# Editing a minibinder against a phosphoribosyl isomerase

The target is 1-(5-phosphoribosyl)-5-[(5-phosphoribosylamino)methylideneamino] imidazole-4-carboxamide isomerase from Pseudomonadota.

Target sequence: MLLIPAIDIKDGHCVRLRQGDLTSNITVFNTDPVAQARHWVELGAERLHLVDLDAARSGKPVNLSVIRKICSEFAEDVEIEVGGGMRTLERVGEVLDLGVDCVVIGTAAVKAPGFLHDVCSEYGGSVIVSLDAKDGMVMTDGWTKNTGHSATDLAKKFEGYGVDAILYTDISRDGMLTGCNVEATAELASQLSIPVIASGGIRDLDDIRKLLAVEDDGVTMAILGRSLYEGTLDFTQALDLVEATEAAKDNQANNEG

Starting binder sequence: MSRSRSSDERDAEAMRLIRRYVARVARYGSGASDSILEALHRKLERRGYDSDEIQAYLERYFA

Predicted structure:
Amino acid sequence: MLLIPAIDIKDGHCVRLRQGDLTSNITVFNTDPVAQARHWVELGAERLHLVDLDAARSGKPVNLSVIRKICSEFAEDVEIEVGGGMRTLERVGEVLDLGVDCVVIGTAAVKAPGFLHDVCSEYGGSVIVSLDAKDGMVMTDGWTKNTGHSATDLAKKFEGYGVDAILYTDISRDGMLTGCNVEATAELASQLSIPVIASGGIRDLDDIRKLLAVEDDGVTMAILGRSLYEGTLDFTQALDLVEATEAAKDNQANNEG
Amino acid sequence: MSRSRSSDERDAEAMRLIRRYVARVARYGSGASDSILEALHRKLERRGYDSDEIQAYLERYFA
């Protein structure tokens, strides 16, 4: 399983949103997102998830220089994915030209599926769609509007367009002590031929163990955010758990042969 | 001194990028290999490799 540290960028700084709210409680964690990226890469990250919060809100690409610096330093060593403000082919092309490996498309994928289809036609292999769901129904507008579309039905449609992976968040578990909705994430993944990226509510090593148990269903990646910055999850310990689980599978296969 | 991006440095960069994208195919499944290869080509082209260089590196990797 690939563990992916997240870096949220606002006004050129690494920030942490309390409760996922763009309109209140923003904590500046690190004034230098490049230093934060270096920290994760030095700890052994193989992929980084960057969120441009300013572009997500305004559609304007105010953090391109920061993203370019991260790519210039690290894109040979790690994969980089960027979300926020992916609303036009021009924006997608501009971000990929910085050295980004994948773009993450959220609301625009749901509201403008013709645009998503065009992105997949031009940039296949570099396209992730994020779906935020409550009780299996896709939500938009900061989780305030139920679209009336099931996450499974939209994910299958997007798979048919050539989307490379689904980033899935069950928002009903967000901010709760129950952690990530591993069961719903695995159920979605079992119905697709493309991988699912688990996101939201990953608290500790026990949540990582639960995700590892469903990797064969197609849950092959996980984004780690709040828990890394709050210290409830140690990134090196999470990587060690993944490595130990893979080693145990290899030893079990050898012993059975 | 060294001319920036010597042939050895370019070789190492290209092979590292190919290894990473091949690992991505394994994670995404064999059905994704064509689209991920297209993404790899775009990545290498952005880094200044031409089509003949990319083909040569791919042949070397899979030899």

All structures and binding outcomes here are predictions from modelled interfaces, not measurements.

## Step 1: R27E and S35L

Together, R27E and S35L made a far poorer predicted binder. The binder's Arg27, on helix 1, had rested against target Leu2 and Met221 and paired with Glu79, while Ser35, on helix 2, hydrogen-bonded to target Asp164. Glutamate could repel Glu79, and leucine has no hydrogen-bonding side chain. With no reliable pose for the variant, either edit might have been responsible.

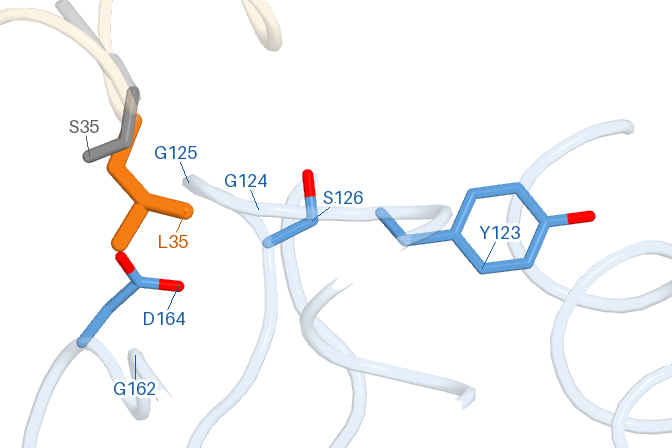
S35L overlaid on the earlier pose near target Gly124 and Asp164, with the old side chain gray, the new one orange and target residues blue. The close-ups each come from a single predicted structure, whose polar contacts are dashed; the text counts only contacts that most of the models share.

## Step 2: Y21E and R24V

The predicted effect of Y21E with R24V was strongly negative. On helix 1, Tyr21 had hydrogen-bonded to target Asp101, and Arg24 had engaged target Glu79 and the Gly125 backbone. Adding an acid and removing a base plausibly clashed with this acidic patch, but the variant could not be placed with confidence.

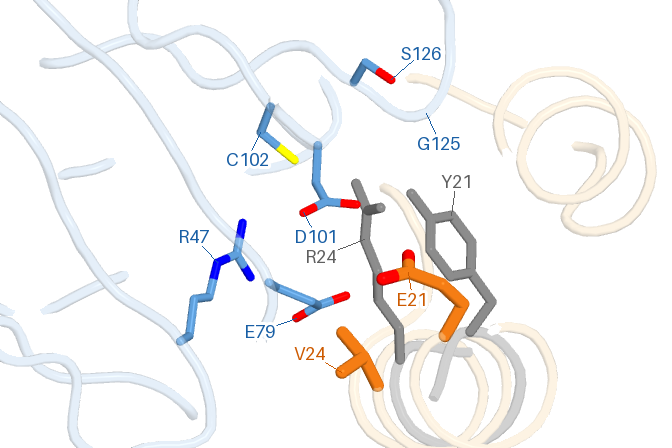
Y21E and R24V overlaid on the earlier pose near target Glu79, Asp101 and Gly125.

## Step 3: R16F and R47P

Combining R16F and R47P was expected to reduce affinity sharply. Both binder arginines, one on each helix, had formed salt bridges with target Glu76. Neither replacement carries a charge, and proline may also have disrupted helix 2. No dependable pose emerged, and the two effects could not be separated.

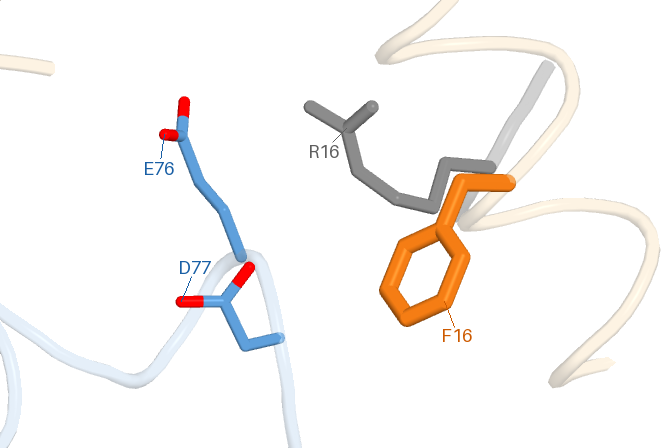
R16F beside target Glu76 and Asp77.

## Step 4: E13I

E13I gave a better predicted binder and became the best design so far. Glu13, on helix 1, had pressed its negative charge against target Glu76. Isoleucine kept the contact without the charge, so relief of repulsion was the likely benefit. The binder's Arg16 also gained a salt bridge to target Asp77 and Lys43 a bond to the Ala75 backbone, while Tyr21 lost its bond to Asp101.

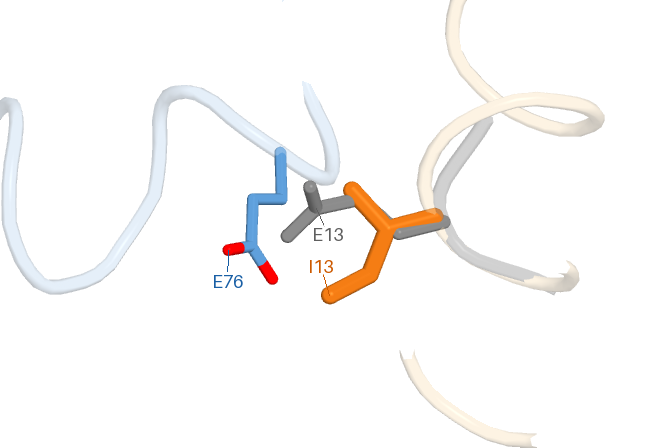
E13I next to target Glu76.

## Step 5: R20L

R20L left predicted affinity about the same and was not kept. Arg20, on helix 1, had hydrogen-bonded to the backbone of target Ala75 and Glu76. Leucine gave up those bonds but still lay against Asp77 and Val78, and the binder's Leu17 settled onto Glu76. Packing may have made up for the lost bonds.

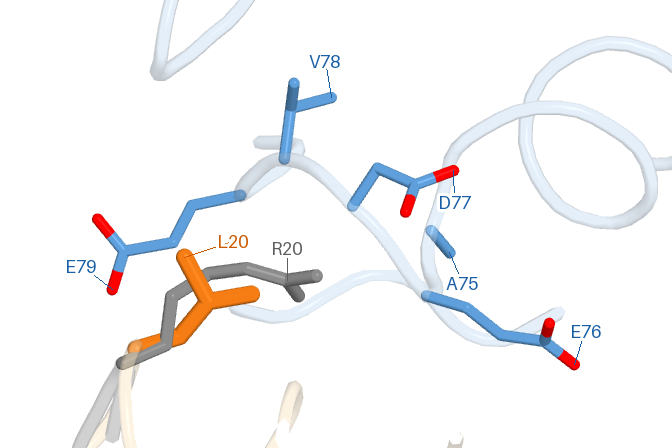
R20L along the target stretch from Ala75 to Glu79.

## Step 6: R27V

R27V was expected to reduce affinity greatly. The binder's Arg27 had touched target Leu2 and formed a salt bridge with Glu79, despite lying near the target's positively charged Arg47. Valine instead contacted Met221 and made a backbone hydrogen bond to Thr220. These apparently could not replace what the long, charged side chain had provided.

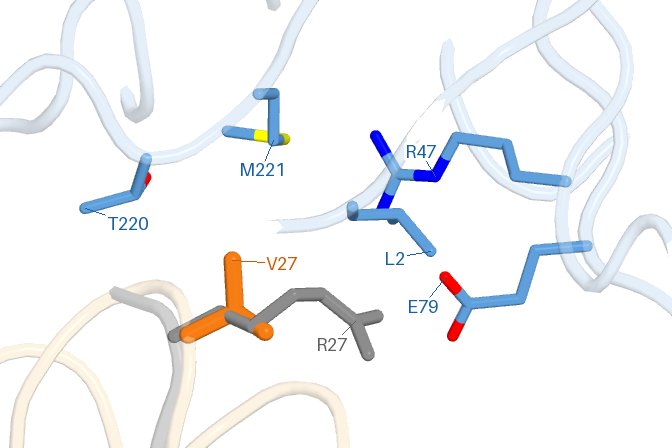
R27V among target Leu2, Arg47, Glu79, Thr220 and Met221.

## Step 7: L17I and R27V

Pairing L17I with R27V produced a poorer predicted binder than the best design so far. Val27 again traded target Leu2 and Glu79 for Thr220 and Met221, and Ile17, on helix 1, only grazed Glu76, much as leucine had. Binder Tyr21 regained target Asp101, while Ser35 and Arg42 lost bonds to Asp164 and Tyr123. The drop was milder than with R27V alone, suggesting that Ile17 helped, though its own contacts did not show how.

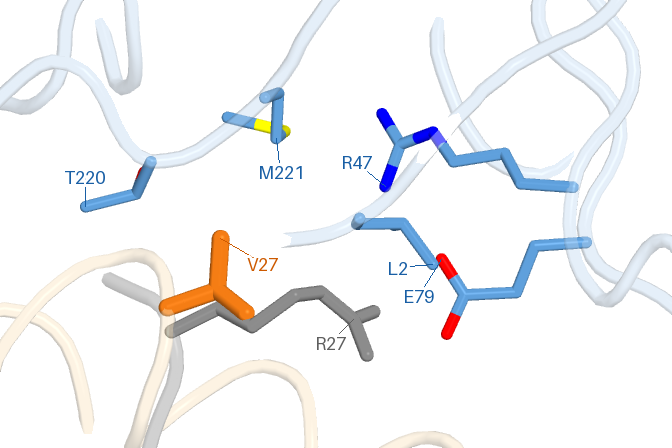
R27V, shown with target Leu2, Glu79, Thr220 and Met221.

## Step 8: A39T

For A39T, the predicted effect was strongly negative. Ala39, on helix 2, had sat against Gly125 in a target loop. The variant had no trustworthy pose, but crowding was a reasonable explanation: a methyl group lying against glycine leaves little room for a branched side chain.

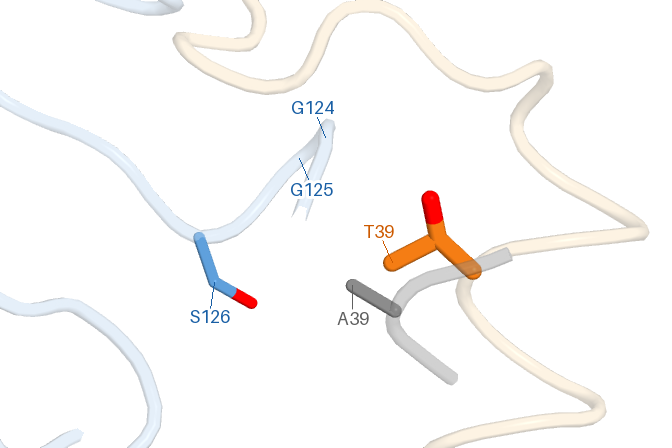
A39T overlaid on the earlier pose beside target Gly124, Gly125 and Ser126.

## Step 9: R20K

R20K was expected to enhance affinity, and it joined E13I in the best design so far. Where arginine had bonded to the backbone of target Ala75 and Glu76, lysine bonded to that of Ala75 and Val78, touched Glu79 and added a salt bridge with Asp101. Binder Tyr21 also recovered Asp101, although Lys43 let go of Ala75. Since leucine had matched arginine here, the gain probably came from where lysine placed its charge.

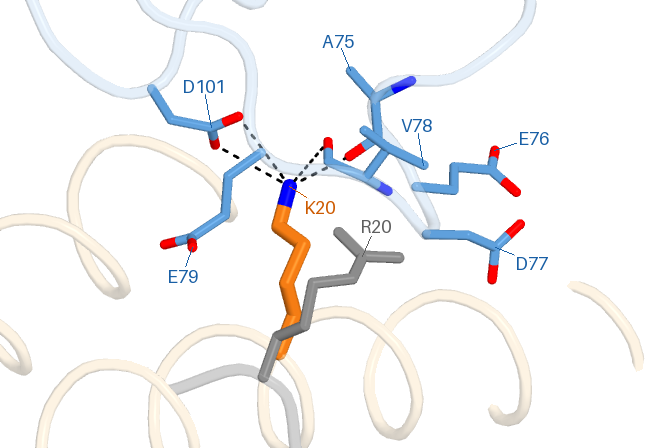
R20K with target Ala75, Val78, Glu79 and Asp101.

## Step 10: R27V

On the Lys20 background, R27V made a much poorer predicted binder. Valine touched only target Met221, giving up arginine's contacts with Leu2 and Glu79. Binder Lys20 also lost its packing against target Asp77, and Ser35 its bond to Asp164. The improvement at position 20 evidently did not make Arg27 dispensable.

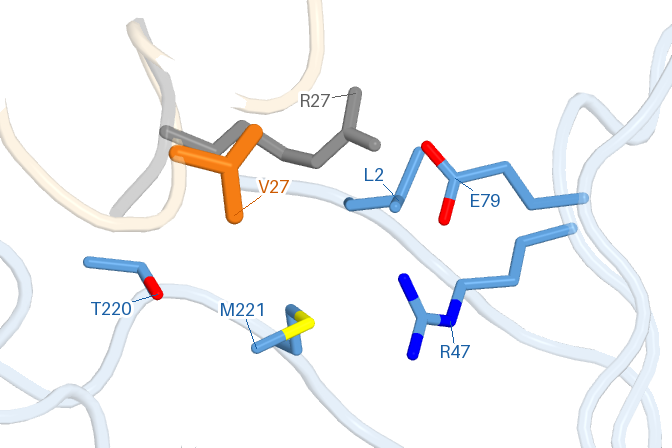
R27V in the vicinity of target Leu2, Glu79 and Met221.

## Step 11: R46I

The predicted effect of R46I was negative. Arg46, on helix 2, had reached a target helix, lying against Leu96 and forming a salt bridge with Asp97. Isoleucine merely touched Asp97, probably lacking both the reach and the charge for this site. Binder Lys20 also exchanged its backbone bonds to target Ala75 and Val78 for one to Asp77, and new bonds from Arg24 and Lys43 did not compensate.

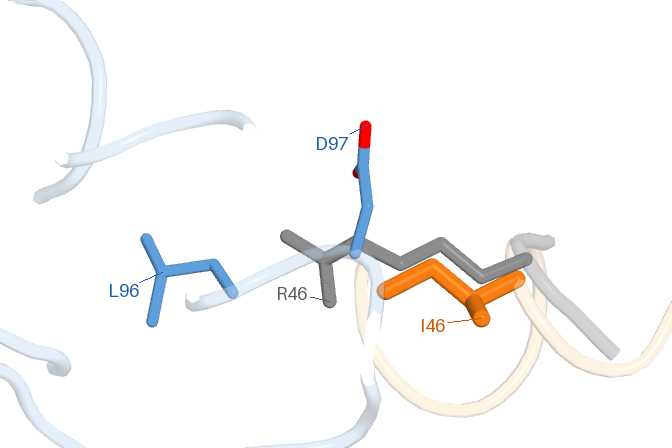
R46I facing target Leu96 and Asp97.

## Step 12: L17I and E38A

L17I with E38A yielded a better predicted binder, and both were carried into the best design so far. Ile17 lay against target Glu76 just as leucine had, and position 38, on helix 2, made no lasting target contact before or after. The contacts therefore did not explain the gain. Alanine favors helices, and losing an acid might suit this acidic surface, but neither edit was tested alone on this background.

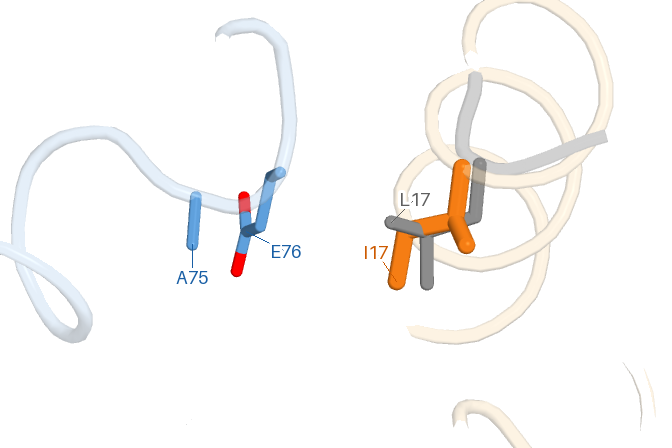
L17I near target Ala75 and Glu76.

## Step 13: R5D and R24Y

R5D plus R24Y was expected to reduce affinity substantially. Position 5, in a binder loop, had no steady target contact in either form. Tyr24 touched target Leu2, Arg47, Glu79 and Met221 and hydrogen-bonded to Arg47, but lacked arginine's salt bridge to Glu79 and bond to Gly125. The binder shifted, Ile17 left target Glu76, and Lys20 lost its bonds to Ala75 and Val78. R24Y seemed the likelier cause, though the added acid could have contributed.

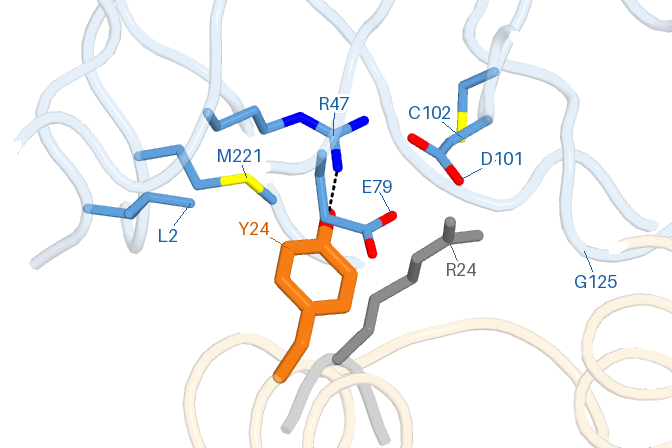
R24Y amid target Leu2, Arg47, Glu79, Gly125 and Met221.

## Step 14: I13H and R16K

With I13H and R16K, the design became a poorer predicted binder. His13 added a hydrogen bond to target Glu76, but Lys16 paired only with Asp77, whereas arginine had bridged both acids. Binder Lys20 also stopped packing against Asp77. Arginine's broad guanidinium group may span two carboxylates better than lysine can, although the histidine could share the blame.

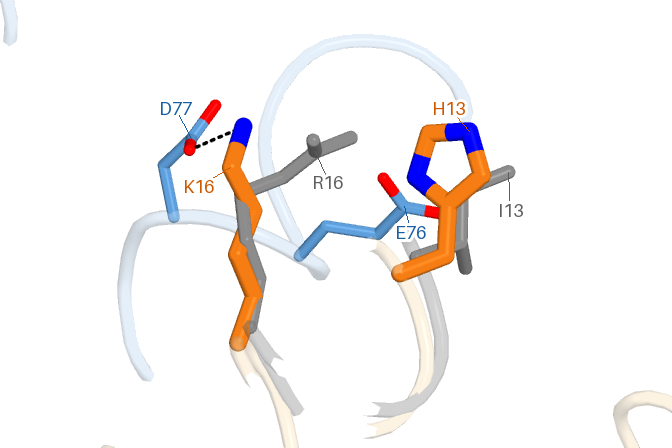
I13H and R16K opposite target Glu76 and Asp77.

## Step 15: S35N

The predicted effect of S35N was roughly neutral, so serine stayed. Asparagine preserved the hydrogen bond from helix 2 to target Asp164 and added contacts with Gly124 and Gly125. Either small polar residue seemed adequate, with the extra packing bringing no clear benefit.

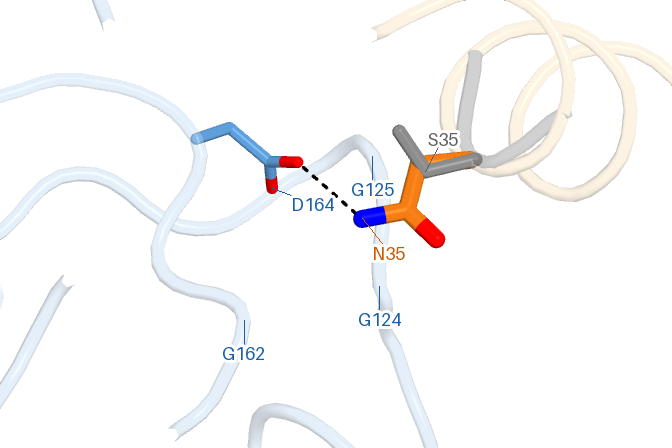
S35N alongside target Gly124, Gly125 and Asp164.

## The resulting design and what the predictions favor

The overall best design came from step 12 and carried E13I, L17I, R20K and E38A. It was a far better predicted binder than the start, with a confidently modelled interface.

Final binder sequence: MSRSRSSDERDAIAMRIIRKYVARVARYGSGASDSILAALHRKLERRGYDSDEIQAYLERYFA

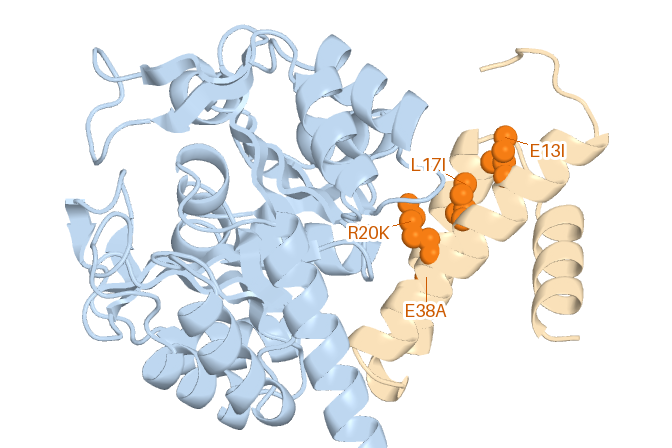
The whole final complex, with the target pale blue, the binder pale orange and side chains that differ from the start as orange spheres.

The predictions favor positive side chains positioned against the target's acids. Binder Arg16 spanned target Glu76 and Asp77, and binder Arg47 also paired with Glu76. Lys20 and Lys43 reached target Asp101, joined by a hydrogen bond from Tyr21, while Arg24 engaged Glu79. Beside target Glu76, uncharged isoleucine at binder position 13 was preferred to glutamate.

Long arginines were also favored at binder positions 27 and 46. In the final model they lay against target Leu2 and Met221, and Leu96 and Asp97, respectively, without their earlier salt bridges, so reach may matter as well as charge. Binder Tyr28 covered target Asp164, Ala165, Pro195 and Met221, and Arg42 bonded to the backbone of Tyr123 and Gly124, but neither was varied.

Near the target's Gly124 and Gly125 loop, the models favor tiny alanine at binder position 39 and accept serine or asparagine at 35 for bonding to target Asp164. They argue against acids facing the acidic patch, short branched replacements for Arg27 or Arg46, and extra bulk at 39.